# Designing a nanobody against the rpn1302 Pru domain

The target is the Pru domain of rpn1302, a homolog of the proteasomal ubiquitin receptor ADRM1 from Schizosaccharomyces pombe.

Target sequence: RGKYGLVSVKAGKLQRKPGTNILQADHRKGVIYMQMASDELLHFYWKERARVSREVEDDYIIFPEEAEFIKIDECTTGRVYALKFKSSSQIHFYWMQEYSDEKDKETASLINQLIADP

Starting nanobody, numbered sequentially along the chain: AVQLQASGGGFVQPGGSLRLSCAASGFTFSVYIDGWFRQAPGKEREFVSYINPEDGRTYYADSVKGRFTISRDNSKNTVYLQMNSLRAEDTATYYCAKVYYPESPGSSRSKLYWGQGTQVTVSS

Backbone model:
Amino acid sequence: RGKYGLVSVKAGKLQRKPGTNILQADHRKGVIYMQMASDELLHFYWKERARVSREVEDDYIIFPEEAEFIKIDECTTGRVYALKFKSSSQIHFYWMQEYSDEKDKETASLINQLIADP
Amino acid sequence: AVQLQASGGGFVQPGGSLRLSCAASGFTFSVYIDGWFRQAPGKEREFVSYINPEDGRTYYADSVKGRFTISRDNSKNTVYLQMNSLRAEDTATYYCAKVYYPESPGSSRSKLYWGQGTQVTVSS
């Protein structure tokens, strides 16, 4: 949890290869974290861990129950999750980068609990 | 320039009804989630309702479910909140908001736009 707010987890991004269902890793070391920001809305952030600046690269405002954070079982290398918005085709893919996968499911559950009732 | 204009607040007795409007200008069509929020004196702003214009899906805070209805008229670029069976605890300043999720390779930031608040007072 730490200094990044309500939840944090080391994670990188993946991007869909145009015209395919193939996900290609962005190899940067990053972090997902979530906060209730000054606008009193729940934010889902991503930033590169090595950046000195506190500026985030991705910033998604999530209304209650508007999204879910789900494991992508089709990825045989494992540890791939998606932030999937329920009302649109918007989906963002991540791969977990914590040393061990022991807490991956617990972290995903906490993210979903925050989306449901922040 | 982007503008949201909220209106329709007022004074009403318990059990009464009001309809709030939030007119938008300067927005491009139909990719925004529209929401209503409220803030009573001394309390944090709280979520009331949202509507997704792509599929028309709606969501309501438990405290207003069954009494309030959010709707959208795309031809007027206006969002409404029909408030029925009003109670004293519904007294608050009501705010409309739009959230836009730009898709960009490598970087994405939600854009948040607030309207001015409109006062709703429910008192005998």

Every structure and outcome here comes from computational prediction, with nothing measured in an experiment.

## CDR3 and CDR2 along the target's strand and loops

### Trial 1

Problem: In the binder's CDR3, S110 pairs with the backbone of target D59 and touches Y60 and I61, while L112 rests against target D39, L41 and I61. What does S110→T + L112→I do?

Solution: Predicted affinity barely moves, so the starting design remains the current lead. T110 preserves serine's contacts, which may be what matters, while I112 only grazes target L41.

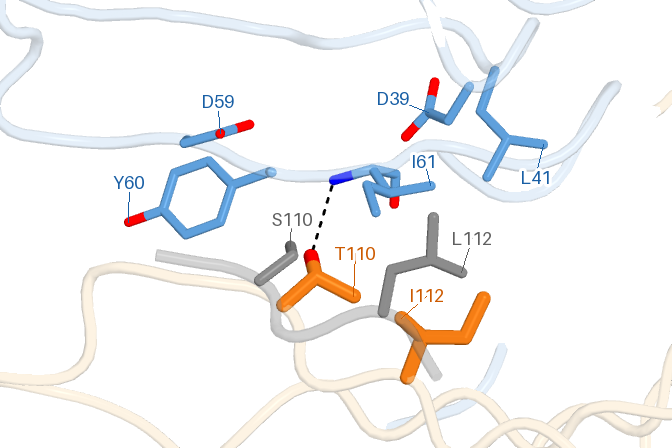
S110→T + L112→I, with old side chains gray, new ones orange, and target D39, L41, D59, Y60 and I61 blue. Only one of the repeated predictions is pictured each time, with dashes for its possible hydrogen bonds; the text counts only contacts that most of the models share.

### Trial 2

Problem: N52 in CDR2 hydrogen-bonds to target S87, and S110 holds the target strand at D59 and I61. How does N52→F + S110→E fare?

Solution: Predicted affinity falls sharply, and no reliable bound arrangement emerges. Glutamate may be repelled by target D59, though phenylalanine could share the blame.

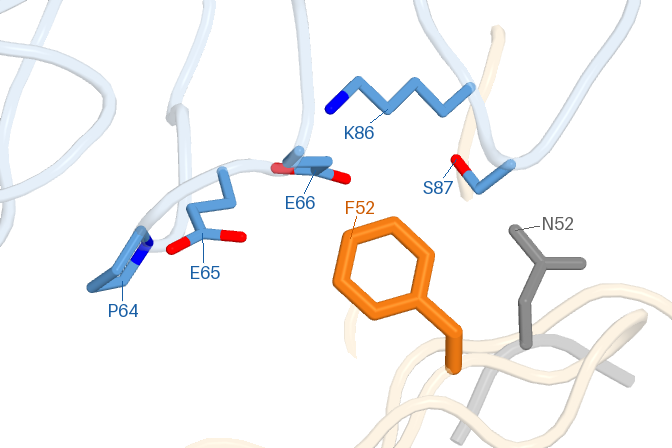
N52→F beside target E66, K86 and S87.

### Trial 3

Problem: In CDR3, V99 touches target I61 and F63, S107 has no lasting partner, and S110 lies along target D59 to I61. What follows from V99→Y + S107→R + S110→L?

Solution: The set is predicted to be very harmful, and the binder cannot be placed with confidence. Enlarging two residues near target I61 at once might crowd it.

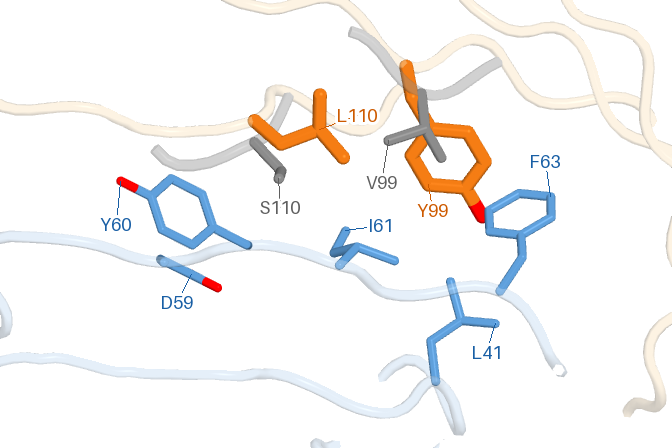
V99→Y + S110→L near target D59, I61 and F63.

### Trial 4

Problem: I33 in CDR1 touches target F63 and E66, S107 is free, and S110 bonds to the target's backbone. What about I33→T + S107→K + S110→Y?

Solution: These mutations are predicted to be harmless but bring no gain. Y110 loses the backbone bonds and leans on target H43, D59 and I61. T33 hydrogen-bonds to target E66 and S87, and K107 meets target E57, perhaps compensating. Position 110 can therefore take bulk in some settings.

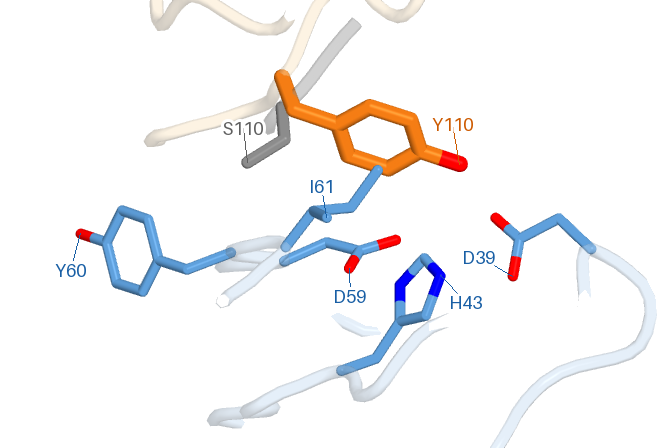
S110→Y among target H43, D59 and I61.

### Trial 5

Problem: Binder N52 bonds to target S87, P105 in CDR3 has no regular contact, and L112 covers target D39, L41 and I61. What is the effect of N52→D + P105→G + L112→I?

Solution: It is predicted to impair binding. D52 touches target S87 without the hydrogen bond, G105 brushes target Q15, and I112 keeps only target I61. Since I112 is tolerated in trial 1, a negative charge near target E66 is a plausible culprit.

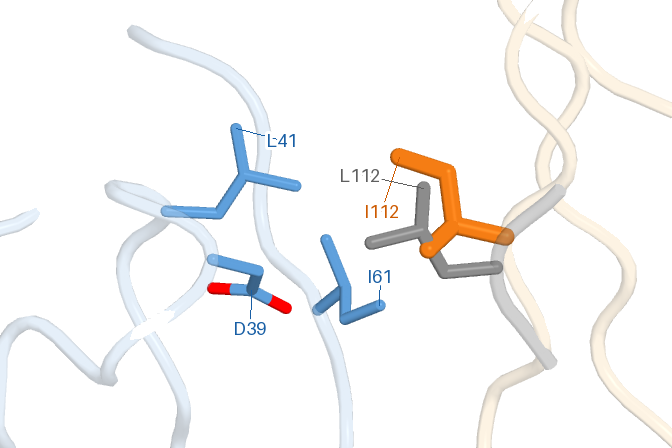
L112→I beside target D39, L41 and I61.

### Trial 6

Problem: G35 in CDR1 grazes target F63. In CDR2, Y50 touches target F63 and bonds to P64 and E66, while N52 bonds to target S87. How does G35→V + Y50→K + N52→Y compare?

Solution: Predicted affinity holds level, and the current lead stays. V35 reaches target F63, K50 forms a salt bridge with target E66, and Y52 lies against target K86 and S87. Binder I33 and F47 lose target F63, possibly cancelling those gains.

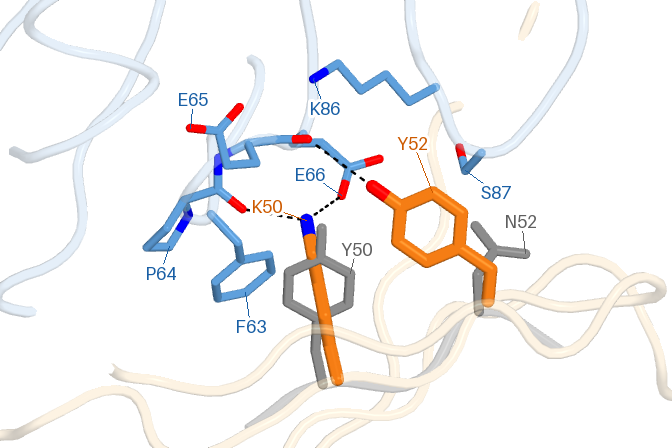
Y50→K + N52→Y with target F63, E66, K86 and S87.

## The target's acidic patches and S87 loop

### Trial 7

Problem: Binder S107 has no steady partner, and S108 pairs with target D59 only through the backbone. What does S107→R + S108→R do?

Solution: Predicted affinity rises slightly, and this becomes the current lead. R107 forms a salt bridge with target E55. R108 keeps the pairing and adds target D58, Y60 and H92. Long, positive side chains probably suit this acidic stretch.

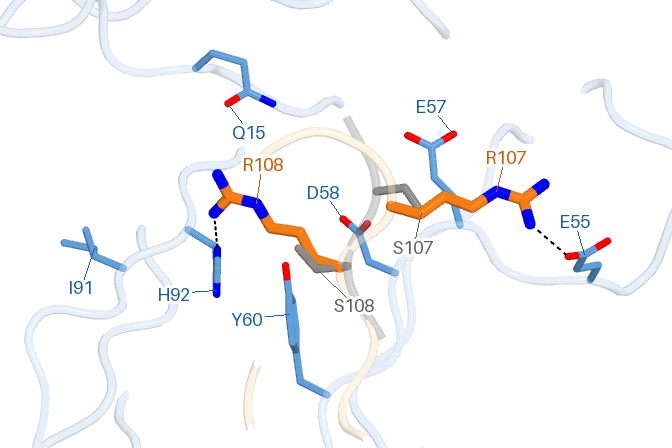
S107→R + S108→R near target E55, D58, Y60 and H92.

### Trial 8

Problem: V31 in CDR1 skims target S88. In CDR2, N52 bonds to target E66 and S87, and E54 touches target S87. What comes of V31→L + N52→R + E54→G?

Solution: The combination is predicted to be harmful. R52 bonds to the backbone of target K86, but L31 and G54 make no lasting contact, and binder R57 loses its salt bridge to target E66. Arginine may unsettle this polar network.

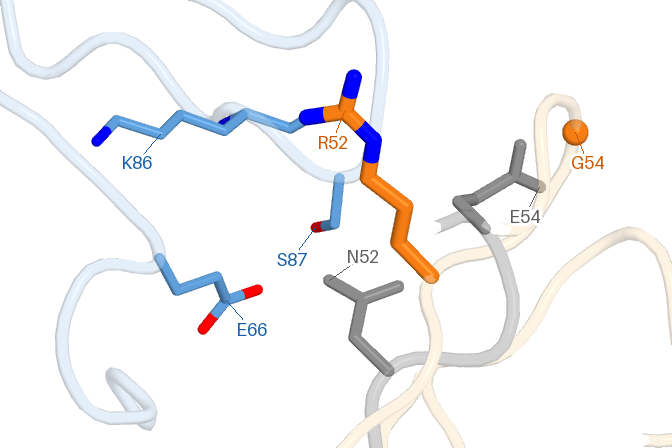
N52→R + E54→G beside target E66, K86 and S87.

### Trial 9

Problem: Binder Y50 touches target F63, P64 and E66, and Y59 in CDR2 rests on target P64. R109 in CDR3 makes a salt bridge with target E55. How does Y50→R + Y59→L + R109→H fare?

Solution: Predicted binding is essentially unchanged. R50 gains a salt bridge to target E66 as binder R57 loses its own, L59 meets target E65, and H109 bonds to the target backbone at V56 and E57. The exchange seems even.

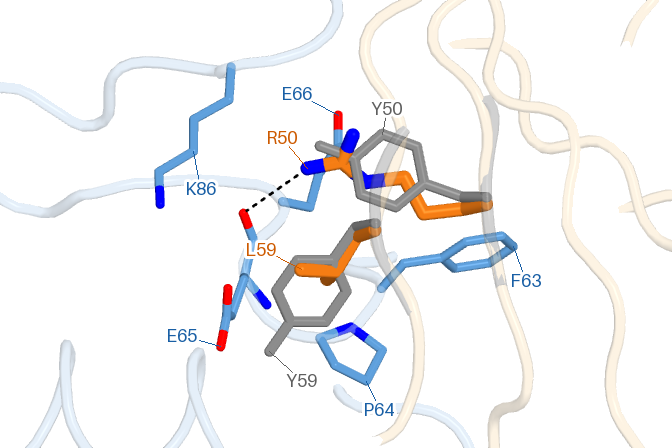
Y50→R + Y59→L near target P64, E65 and E66, with the old binder overlaid on the new pose.

### Trial 10

Problem: Binder Y59 rests on target P64, and R107 pairs with target E55. What happens with Y59→V + R107→H?

Solution: The pair is predicted to be harmless, without displacing the current lead. V59 only skims target P64 and E65, and H107 touches target E57. Neither old contact appears essential.

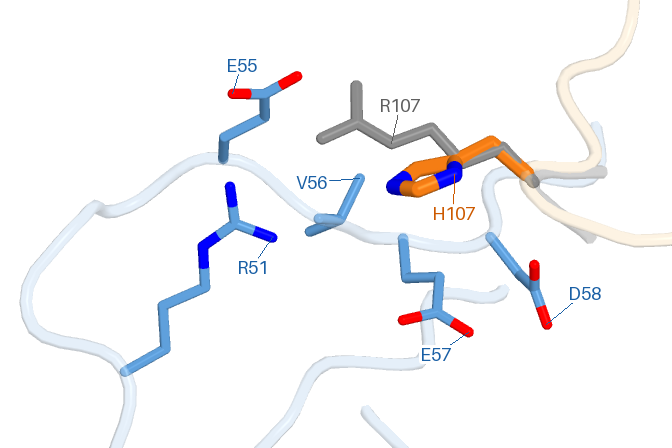
R107→H near target E55, E57 and D58.

### Trial 11

Problem: P53 in CDR2 has no lasting contact, R107 pairs with target E55, and R108 spans target D58 to Y60 and H92. What about P53→V + R107→Y + R108→S?

Solution: There is little change in predicted affinity. V53 stays unengaged, and Y107 meets target E57. S108 loses target H92 but retains the backbone bonds, which may matter more than charge.

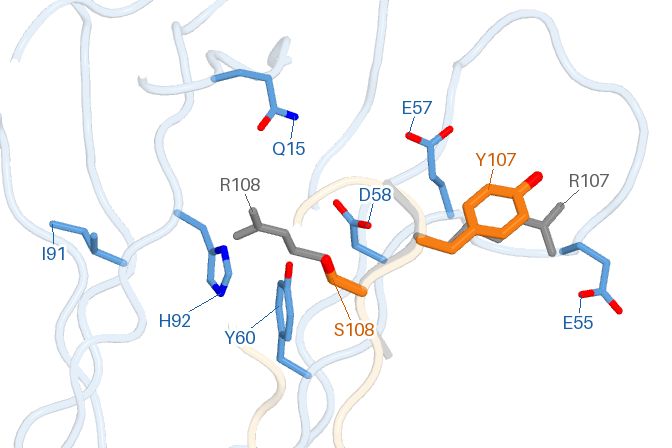
R107→Y + R108→S with target E55, E57, Y60 and H92.

### Trial 12

Problem: Binder R108 bonds to target D58, D59 and H92, while L112 now touches only target D39. What does R108→S + L112→I change?

Solution: Predicted affinity stays about the same, so the current lead keeps both arginines. S108 holds the target's backbone and Y60, and I112 shifts to target I61. The bond to target H92 looks dispensable.

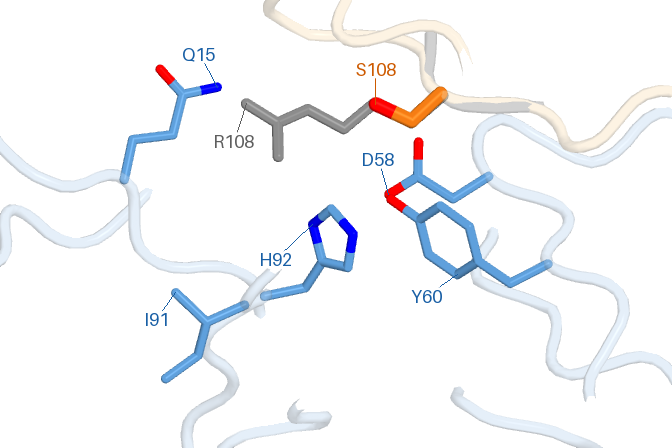
R108→S beside target D58, Y60 and H92.

### Trial 13

Problem: Binder N52 bonds to target E66 and S87, V99 touches target I61 and F63, and R109 engages target E55, V56 and D59. How does N52→I + V99→A + R109→Y compare?

Solution: It is predicted to improve binding and becomes the current lead. I52 rests on target S87, Y109 lies against target D59, and A99 scarcely reaches target F63. Several polar bonds disappear, so the contacts do not readily explain the gain.

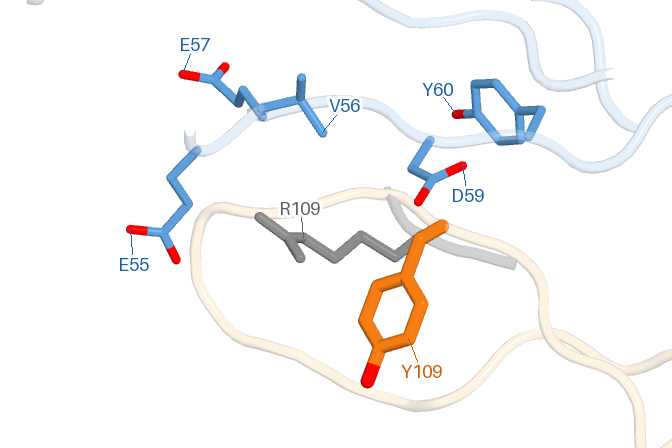
R109→Y near target E55, V56 and D59.

## The CDR3 backbone and the neighbouring loops

### Trial 14

Problem: Binder Y50 touches target F63 and bonds to P64, R107 engages target E55 and V56, and S110 bonds to target D59 and I61. What follows from Y50→F + R107→Y + S110→K?

Solution: Predicted affinity falls steeply, leaving no trustworthy pose. Y107 is tolerated in trial 11, so suspicion rests on the hydroxyl lost at position 50, the long charged chain at 110, or both.

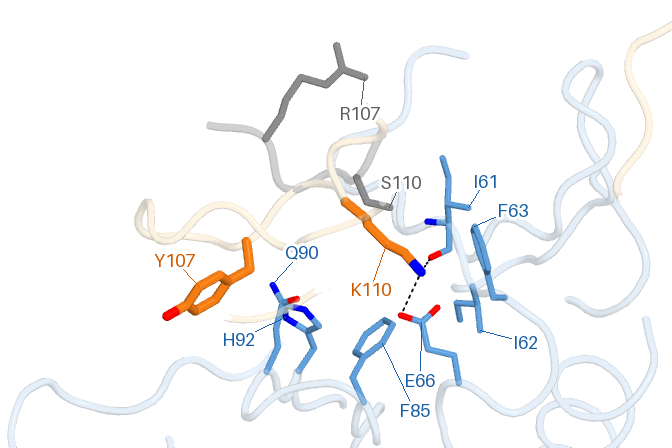
R107→Y + S110→K with target I61, F63, E66 and F85.

### Trial 15

Problem: Binder I52 touches target S87, R107 pairs with target E55, and R108 now has a salt bridge to target D58 alongside its backbone bonds. What does the reversion I52→N + R107→S + R108→S do?

Solution: It is predicted to impair binding severely, with no dependable placement on the target. All three residues serve in the starting design, so A99 and Y109 may need support from I52 or the arginines. Notably, positions 107 to 109 now lack any positive charge.

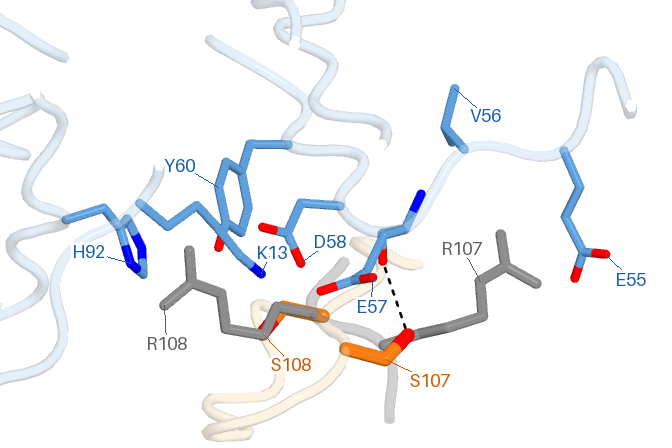
R107→S + R108→S near target E55, E57, D58 and Y60.

### Trial 16

Problem: P102 and S104 in CDR3 have no steady partners, and S110 bonds to the backbone of target D59 and I61. How does P102→G + S104→G + S110→T fare?

Solution: The set is predicted to be helpful and joins the current lead. T110 keeps those bonds and adds packing against target Y60 and I61, while binder Y101 reaches target H92. The glycines may let the loop settle. Threonine brings no net gain in trial 1, so it cannot take sole credit.

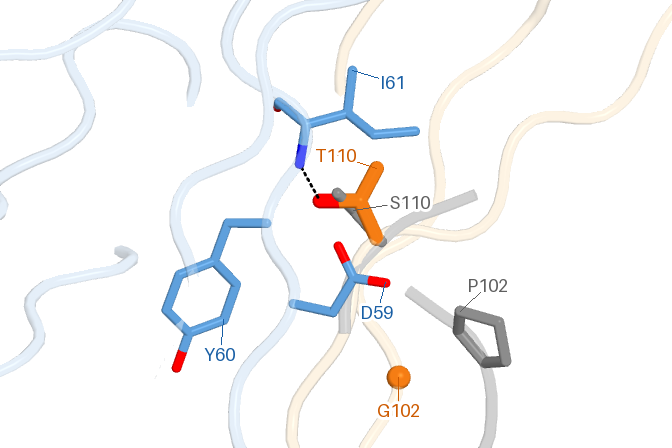
P102→G + S110→T with target D59, Y60 and I61.

### Trial 17

Problem: R57 in CDR2 touches target K86 and bonds to its backbone, while R107 now merely grazes target E57. What is the effect of R57→E + R107→N?

Solution: Predicted affinity falls. The binder's new glutamate finds no steady partner, while N107 touches target E57. Position 107 accepts varied residues, so the lost K86 contact or added negative charge near target E66 is the likelier cause.

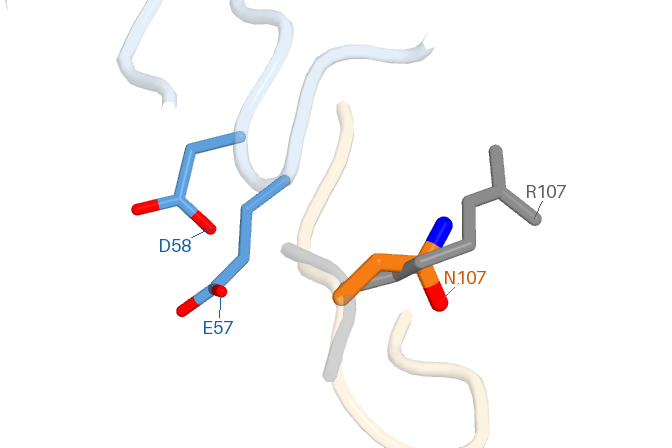
R107→N beside target E57 and D58.

### Trial 18

Problem: Binder I33 touches target F63, E66 and S87. R108 engages target E57 to Y60 and H92 but sits near the target's positive K13. What about I33→K + R108→S?

Solution: The pair is predicted to be harmless, and the current lead stands. K33 keeps target F63 and forms a salt bridge with E66. S108 still hydrogen-bonds to target D58, D59 and Y60, and relief from K13 may help offset its lost salt bridge.

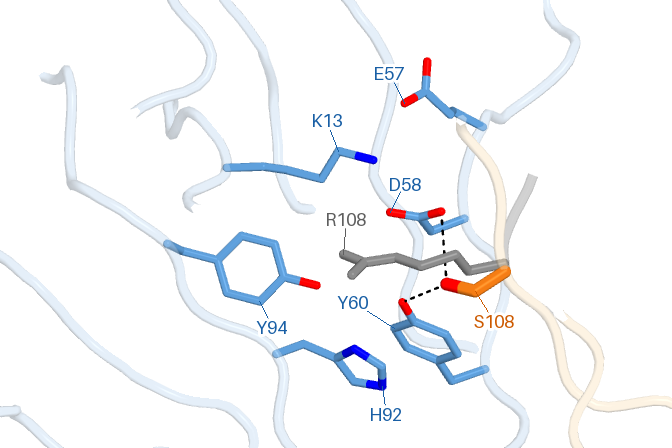
R108→S among target K13, D58, Y60 and H92.

### Trial 19

Problem: In CDR1, S30 is unengaged and Y32 covers target S87 and S88, while I52 in CDR2 also touches target S87. How does S30→E + Y32→L + I52→R compare?

Solution: A large fall in predicted affinity follows. E30 finds no partner, and L32 hardly reaches the target's serines. R52 meets target K86 and S87, but binder R57 loses its bond to K86. As in trial 8, R52 may disturb the like-charged R57, and losing the aromatic ring could add to the cost.

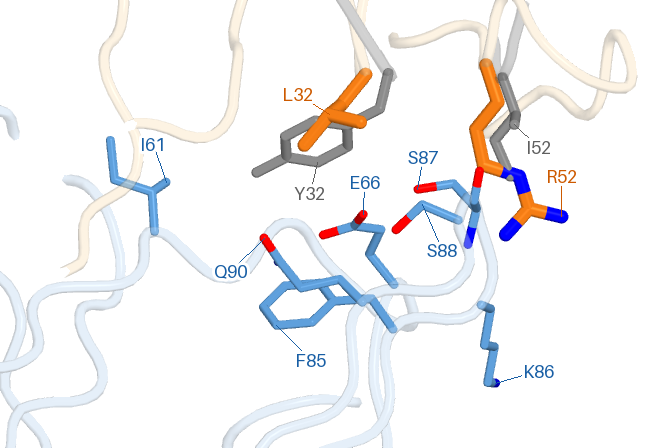
Y32→L + I52→R near target K86, S87 and S88.

## The whole interface

The best design comes from trial 16 and is predicted to bind far better than the start. It carries N52→I + V99→A + P102→G + S104→G + S107→R + S108→R + R109→Y + S110→T.

Final sequence: AVQLQASGGGFVQPGGSLRLSCAASGFTFSVYIDGWFRQAPGKEREFVSYIIPEDGRTYYADSVKGRFTISRDNSKNTVYLQMNSLRAEDTATYYCAKAYYGEGPGRRYTKLYWGQGTQVTVSS

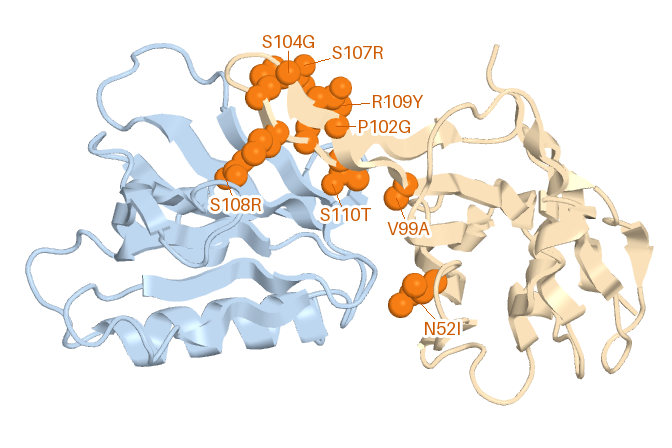
The final complex, with the target pale blue, the binder pale orange, and side chains that differ from the start as orange spheres.

The predictions favor a CDR3 that pairs with the target's backbone around D59 through binder positions 108 and 110. Serine or threonine at 110 preserves that pairing. Some positive charge within 107 to 109 appears useful beside the target's acidic residues, though no single arginine proves essential. A99, Y109 and the loop glycines are favored only as members of groups.

Elsewhere, the predictions favor hydrophobic and aromatic cover for target L41, I61, F63 and P64, supplied by binder I33, F37, F47, Y50, Y59 and L112, with some polar replacements tolerated. At the target's K86 to S88 loop, they favor aromatic Y32, nonpolar I52 and positive R57 on the binder.

They disfavor designs with arginine or aspartate at binder position 52, glutamate at 57, or glutamate, leucine or lysine at 110. Each of these comes with other mutations, so the individual warnings remain inferences.